# Substitutions in a nanobody designed against the protease Prp

The target is the ribosomal processing cysteine protease Prp from Candidatus Mycoplasma haemohominis, and the binder is a 120-residue nanobody. All structures and binding changes here are computed predictions, not measurements.

Target sequence: MIQIVARKDFLSVSGHAYAGTKGNDLVCAAVSVLVTGAAELWKNREEVFITKTVEKNKNLKKDANNEKNNLLREEKFTFLFRFRDSNLPLDLEYEYAFLRRYLRLVASQYPNNVSYSE

Starting nanobody: QVQLVETGGGLVQAGGSLRLSCAASGNTFSSYNMGWFRQAPGKQRELVAAITSKGTPFYADSVKGRFTISRDNTKGSVYLQMNSLKPEDTAVYYCAAARAGSNVQEFAYWGRGTQVTVSS

Predicted starting complex, target first:
């Protein structure tokens, strides 16, 4: 499940990575292209601070050597686009509105995989 | 490559103020974006404030208007002035650093944290 929260002054995209999950890989790819494309587009903008955090579950027993260990348990990632002010320069505001439109489209097409809220 | 030590935490009554300091050791402090994160028990660590290597500040909505981040590149220090503190600001506060120049900041260097407790 990918969760998108879009506010005037931030965009948060969070989710869990699932290896080998069909259909979810395609949805993750669609969201990822939009998010990483925005990060590249805005990399030199002083109005935007972009972070990624990853939280890893300790999904393993304390066995010293577990070769059957499944490291494919969920890792929660969060991309955060923090805007400096809620009053964005006009070009950035249009780019952000465009991004939100496409994120909403992906969420509407895959409602079981992606949620979008404002 | 950079070591971070936080100071200034403590116990304060609601409505009070604290100033956190983070001393960075190592070279090239001016090349880092700096951040203050916090983590309350049972909650995810969250970005509270960040300041770019060029001095541009960013704030979470929950602290905007109450907290002020600043940096002193000469001293290699970053500060968080926390005013109008609320019990929900109670957390361990961490100083963190990310090398500037990346389009997505991954904070690779972390302090040990300092406890801030706001009593009602």
């Amino acid at each position: 499940m990918i969760q998108i929260v879009a506010r005037k002054d931030f965009l948060s995209v969070s989710g869990h990575a699932y290896a080998g999950t069909k259909g979810n890989d395609l949805v993750c790819a669609a969201v990822s292209v939009l998010v990483t494309g925005a990060a590249e587009l805005w990399k030199n903008r002083e109005e935007v601070f972009i972070t990624k955090t990853v939280e890893k579950n300790k999904n393993l027993k304390k066995d010293a050597n577990n070769e059957k260990n499944n490291l494919l348990r969920e890792e929660k990632f969060t991309f955060l686009f923090r805007f400096r002010d809620s009053n964005l320069p006009l070009d950035l505001e249009y780019e952000y509105a465009f991004l939100r439109r496409y994120l909403r489209l992906v969420a509407s097409q895959y409602p079981n995989n992606v949620s979008y809220s404002e | 490559q950079v070591q971070l030590v936080e100071t200034g935490g403590g116990l304060v009554q609601a409505g009070g103020s604290l100033r956190l300091s983070c001393a960075a050791s190592g070279n090239t402090f001016s090349s880092y974006n700096m951040g203050w994160f916090r983590q309350a028990p049972g909650k995810q660590r969250e970005l509270v404030a960040a300041i770019t290597s060029k001095g541009t500040p960013f704030y979470a909505d929950s602290v905007k208007g109450r907290f002020t981040i600043s940096r002193d590149n000469t001293k290699g220090s970053v500060y968080l002035q926390m005013n109008s503190l609320k019990p929900e600001d109670t957390a361990v506060y961490y100083c963190a650093a990310a090398r500037a120049g990346s389009n997505v900041q991954e904070f690779a260097y972390w302090g040990r944290g300092t406890q801030v407790t706001v009593s009602s």

Numbering runs sequentially along each chain, without an antibody numbering scheme.

The starting design sits against the target strand that runs from Val48 to Glu55. Target Phe49 is surrounded by binder Asn33, Leu47, Ala50, Thr52, Phe58, Gln105 and Phe107. CDR3 follows the strand, with Gln105 making backbone hydrogen bonds to target Ile50 and Lys52, while Asn103 reaches toward a helix. In the framework, Asp61 and Lys64 form salt bridges with target Arg82 and Asp9, respectively, though Asp61 also lies near the like-charged Asp9.

## 1. S31L

S31L, in CDR1, is predicted to be harmless but brings no gain. Neither serine nor leucine keeps a steady contact with the target, so the added hydrophobic surface apparently has nothing to cover. The starting design remains the current lead.

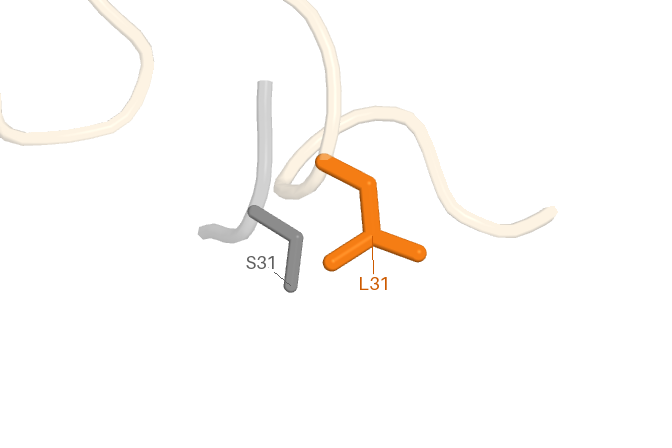
S31L, with no target residue near enough to draw; close-ups show the old side chain in gray, the new one in orange and target residues in blue. The close-ups each come from a single predicted structure, whose polar contacts are dashed; only those that persist from model to model count as bonds in the text.

## 2. P57A

With P57A, in CDR2, predicted binding is improved. Both residues only graze target Arg84, so the contacts do not explain the gain. Removing the proline ring may let the backbone settle better next to binder Phe58. This mutant becomes the current lead.

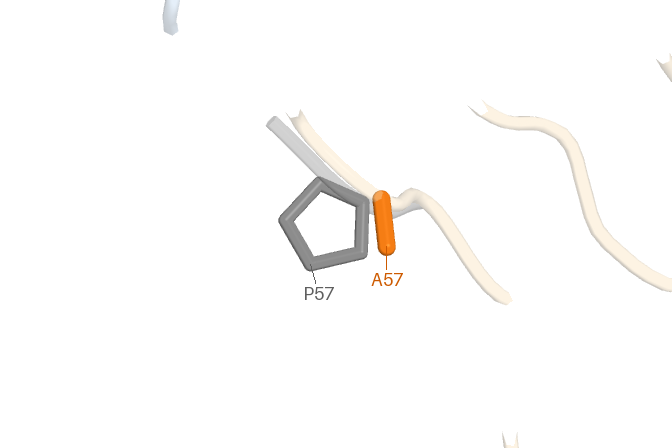
P57A, with no target residue within drawing range.

## 3. N103F

N103F, in CDR3, is inferior to the current lead by the score. Asparagine hydrogen-bonds to target Glu40 and rests against Lys43. Phenylalanine packs against Ala39 and Lys43 but cannot make that bond. Elsewhere, binder Val104 loses contact with target Thr51, while binder Asp61 closes on target Asp9. A nonpolar ring may be a poor exchange beside these charged side chains, and Asn103 stays.

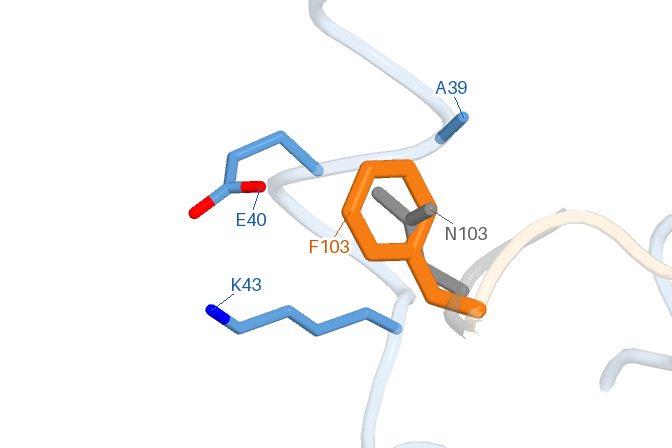
N103F with target Ala39, Glu40 and Lys43.

## 4. N33S+Q105F

N33S+Q105F is expected to reduce affinity sharply. In the current lead, CDR1 Asn33 and CDR3 Gln105 both touch target Phe49, and Gln105 also lies along Ile50 and Thr51. The mutant has no reliable predicted pose. Shortening one neighbor of Phe49 while enlarging another could spoil the fit, but the two effects cannot be separated. Neither substitution is kept.

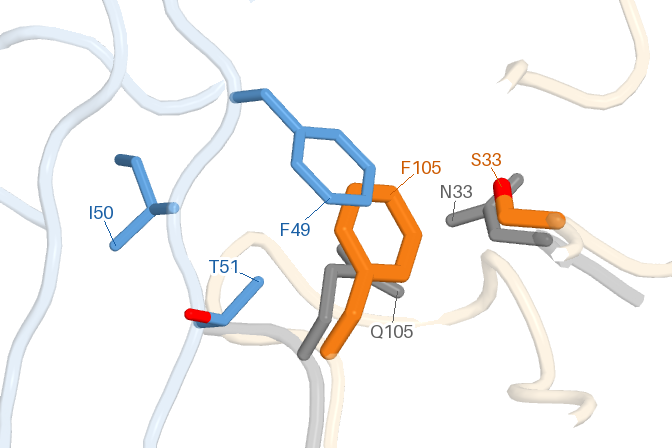
N33S+Q105F with target Phe49, Ile50 and Thr51.

## 5. E106P

E106P, in CDR3, is predicted to be helpful. Glutamate packs against target Lys52 without a salt bridge, and proline preserves the packing. Next door, binder Phe107 gains a backbone hydrogen bond with Lys52. Framework Phe37 now meets target Thr53, and Asp61 touches target Asp9.

In exchange, binder Asn103 lets go of target Glu40 and Lys43, and Gln105 leaves Phe49. Proline restricts backbone rotation, so it may hold CDR3 in a shape that pairs well with the strand. The current lead now carries P57A+E106P.

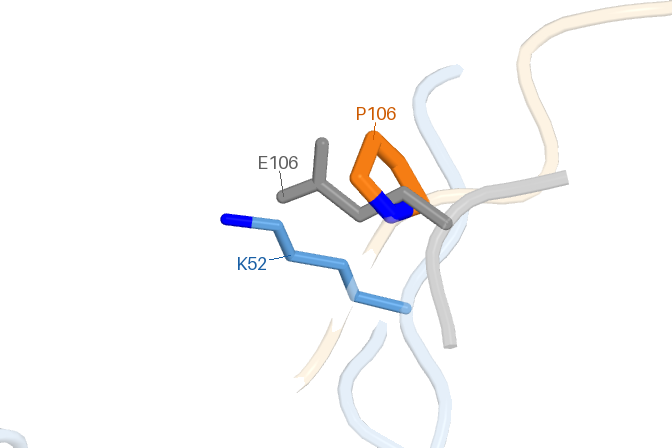
E106P beside target Lys52.

## 6. T52D

Predicted binding is greatly reduced by T52D, in CDR2. Threonine lies against target Phe49, whereas the aspartate mutant cannot be placed with confidence. Burying a carboxylate against an aromatic ring strips away water without offering a polar partner, which is a likely cause. Thr52 is retained.

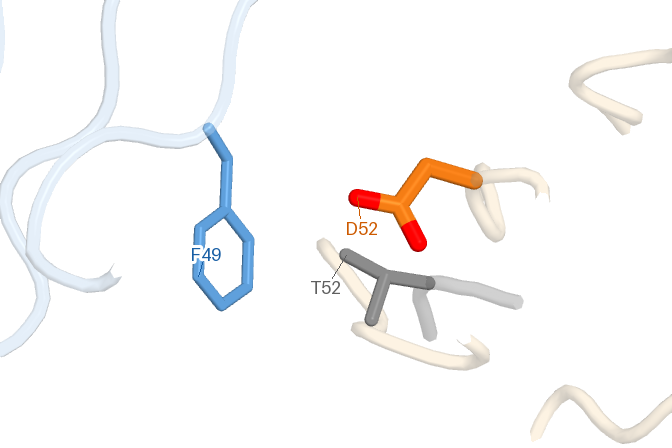
T52D beside target Phe49.

## 7. F107Y

F107Y, in CDR3, is far inferior by the score. Phenylalanine covers target Phe49, Thr51 and Thr53 while its backbone bonds to Lys52. Tyrosine adds only a hydroxyl, yet no dependable pose emerges. The site may lack either room or a hydrogen-bond partner for that group, and the current lead keeps Phe107.

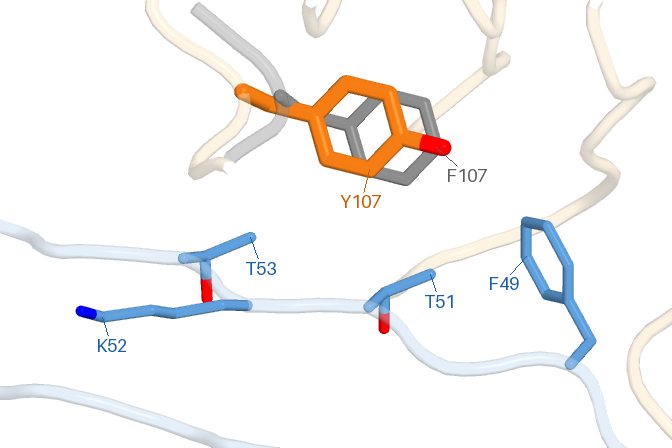
F107Y with target Phe49, Thr51, Lys52 and Thr53.

## 8. V104F

V104F, in CDR3, is predicted to be harmful. Valine sits against target Ile50, Thr51 and Lys52. Phenylalanine keeps those neighbors and reaches further, to Val35, Ala39, Phe79 and Phe81. The wider contact does not explain the decline, though fitting a large ring between helix and strand may introduce strain. Val104 stays.

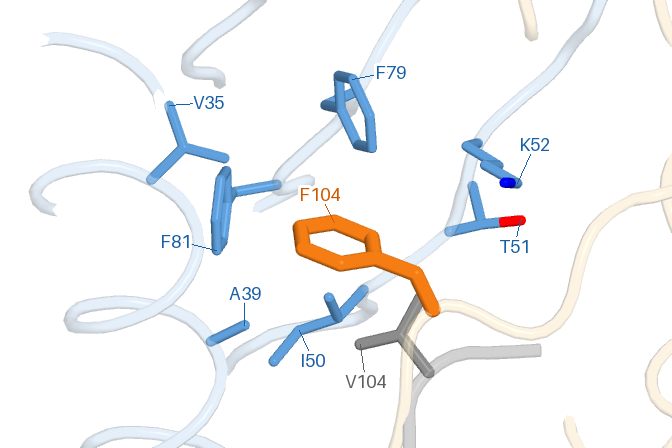
V104F among target Val35, Ala39, Ile50, Thr51, Lys52, Phe79 and Phe81.

## 9. F58W+P106T

For F58W+P106T, predicted binding is much reduced. CDR2 Phe58 normally nestles among target Glu47, Val48, Phe49, Arg82 and Arg84, while CDR3 Pro106 rests on Lys52. The mutant has no trustworthy pose. A larger ring and a looser loop could each contribute, and this pair alone cannot distinguish them. The current lead stands.

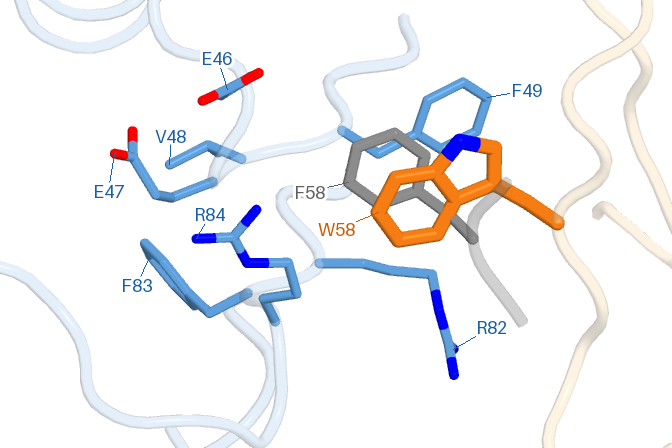
F58W with target residues Glu46 through Phe49 and Arg82 through Arg84.

## 10. F58W

F58W alone is expected to reduce affinity severely. Even with binder Pro106 in place, no convincing pose is found, so tryptophan is sufficient for a loss like that of the previous mutant. Its fused rings are probably too broad for the space between target Phe49, Arg82 and Arg84. It is not carried forward.

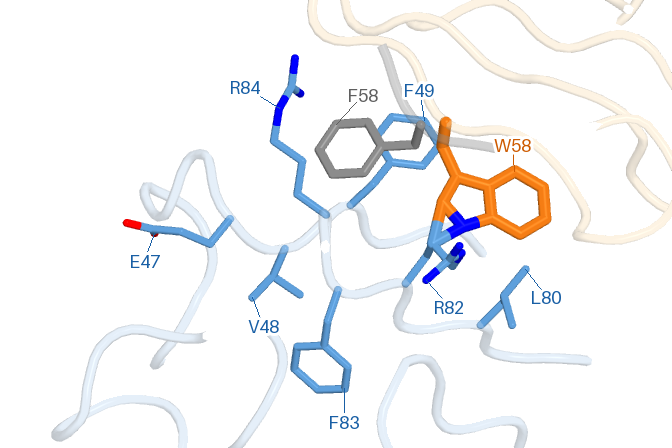
F58W with target Glu47, Val48, Phe49, Leu80, Arg82, Phe83 and Arg84.

## 11. V104S+P106Q

V104S+P106Q is predicted to be very harmful. In place of valine's packing along the strand, serine only brushes target Ile50 and Phe79. Glutamine likewise makes scant contact with Lys52. Binder Gln105 gains hydrogen bonds to target Thr51 and Lys52, and Asn103 returns to Lys43, but these apparently do not compensate. Lost nonpolar packing and lost rigidity are both plausible causes, and both substitutions are dropped.

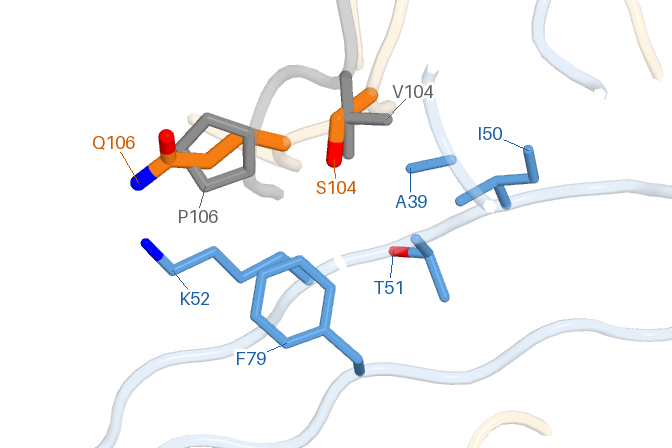
V104S+P106Q with target Ala39, Ile50, Thr51, Lys52 and Phe79.

## 12. F58L+P106S

By the score, F58L+P106S is much inferior to the current lead. No pose is firm enough to show new contacts. Leucine lacks the flat face that binder Phe58 offers target Phe49 and the two arginines, and serine removes the proline constraint beside target Lys52. Either could matter, and neither is adopted.

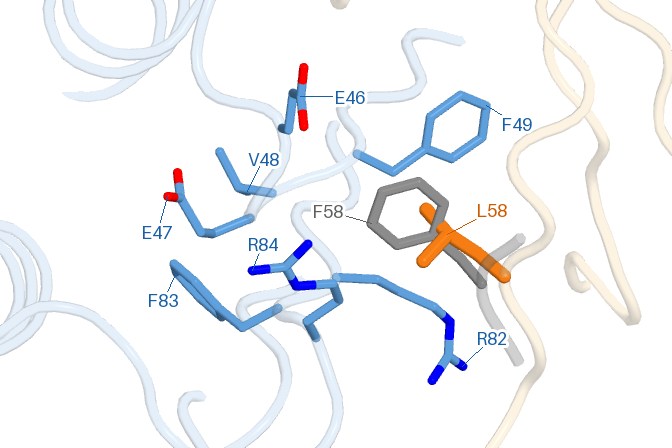
F58L with target residues Glu46 through Phe49 and Arg82 through Arg84.

## 13. F58I+F107I

F58I+F107I is expected to reduce affinity by a large margin. It replaces two binder rings that contact target Phe49, one in CDR2 and one in CDR3, and the pose becomes uncertain. Isoleucine is hydrophobic but shorter and branched, suggesting that shape matters at one or both sites. The current lead keeps both rings.

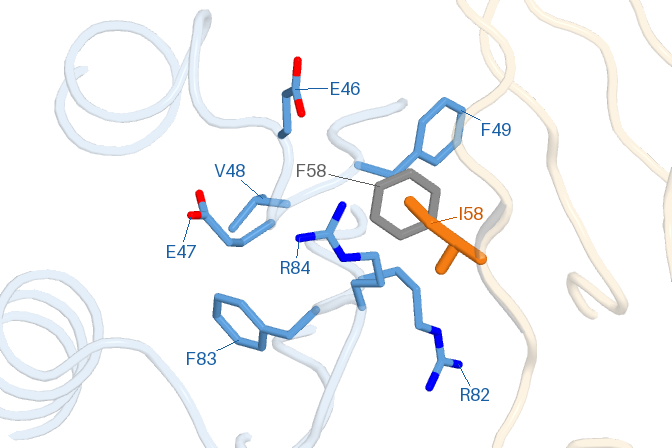
F58I, laid onto the earlier design's pose, with target residues Glu46 through Phe49 and Arg82 through Arg84.

## 14. F58L+P106H

Predicted binding is steeply reduced with F58L+P106H. The mutant gives up the same ring near target Phe49 and the same proline near Lys52 as mutant 12, and again lacks a reliable pose. Their shared leucine is a reasonable suspect, but both also lose Pro106, so the cause is unresolved. The current lead is unchanged.

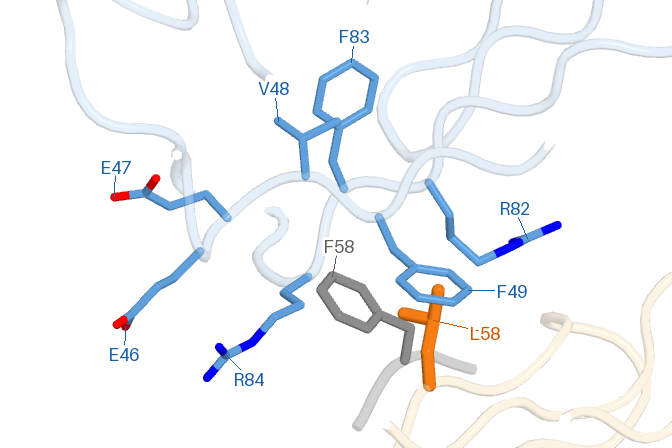
F58L with target residues Glu46 through Phe49 and Arg82 through Arg84.

## 15. T56Y

T56Y, in CDR2, is predicted to be strongly harmful. Threonine only skims target Glu46 and Arg84, while tyrosine packs against Glu46 and hydrogen-bonds to it. These contacts do not account for the loss. The long ring may be awkward to accommodate between these target loops, and it is not kept.

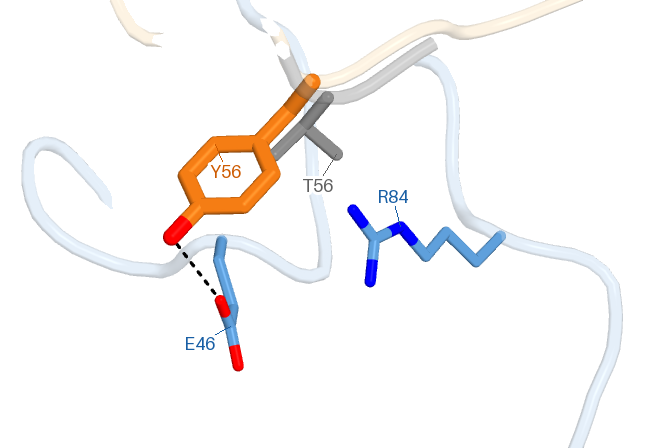
T56Y with target Glu46 and Arg84.

## 16. T56I+F58Y

T56I+F58Y is expected to enhance affinity. Isoleucine turns threonine's glancing contacts with target Glu46 and Arg84 into packing, plausibly along the nonpolar parts of their side chains. Tyrosine retains phenylalanine's contacts with Val48, Phe49, Arg82 and Arg84, loses Glu47, and adds a hydrogen bond to the Glu46 backbone.

Unlike tryptophan, leucine or isoleucine at position 58, tyrosine preserves the six-membered ring's shape, and here its hydroxyl finds a partner. Neither substitution is tested alone, so the gain belongs to the pair, which joins the current lead.

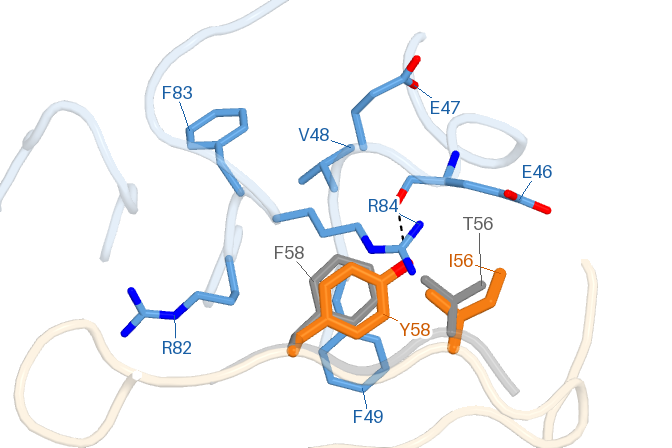
T56I+F58Y with target residues Glu46 through Phe49 and Arg82 through Arg84.

## The final design

The best design overall carries T56I+P57A+F58Y+E106P. It is far superior to the start by the score, although its predicted interface is only moderately confident.

Final nanobody: QVQLVETGGGLVQAGGSLRLSCAASGNTFSSYNMGWFRQAPGKQRELVAAITSKGIAYYADSVKGRFTISRDNTKGSVYLQMNSLKPEDTAVYYCAAARAGSNVQPFAYWGRGTQVTVSS

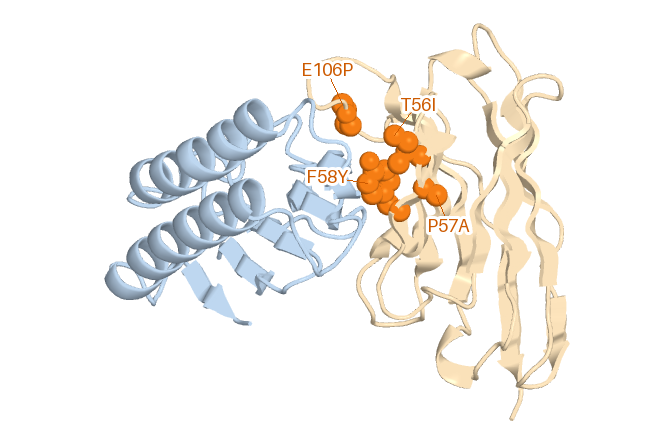
The final complex, with the target in pale blue, the binder in pale orange and side chains that differ from the start as orange spheres.

## What this target wants from a binder

The predictions favor a close, largely nonpolar fit around target Phe49, supplied by binder Asn33, Leu47, Ala50, Thr52, Tyr58 and Phe107. Position 58 does best with a six-membered aromatic ring, and position 107 with phenylalanine. In CDR2, alanine is preferred to proline at 57, and isoleucine at 56 works alongside Tyr58.

Along target Ile50 to Thr53, the modelled interface favors compact Val104, rigid Pro106 and a backbone hydrogen bond from Phe107 to target Lys52. The framework adds support that these mutants do not test directly: Phe37 and Trp110 meet target Thr53, and Arg45 forms a salt bridge with target Glu55.

The predictions argue against aspartate at binder position 52, tyrosine at 56 or 107, tryptophan at 58, and phenylalanine at 103 or 104. Aliphatic residues at 58 and polar replacements for Pro106 also fare poorly, though only in combinations. Extra contacts from a larger side chain do not by themselves improve predicted binding here.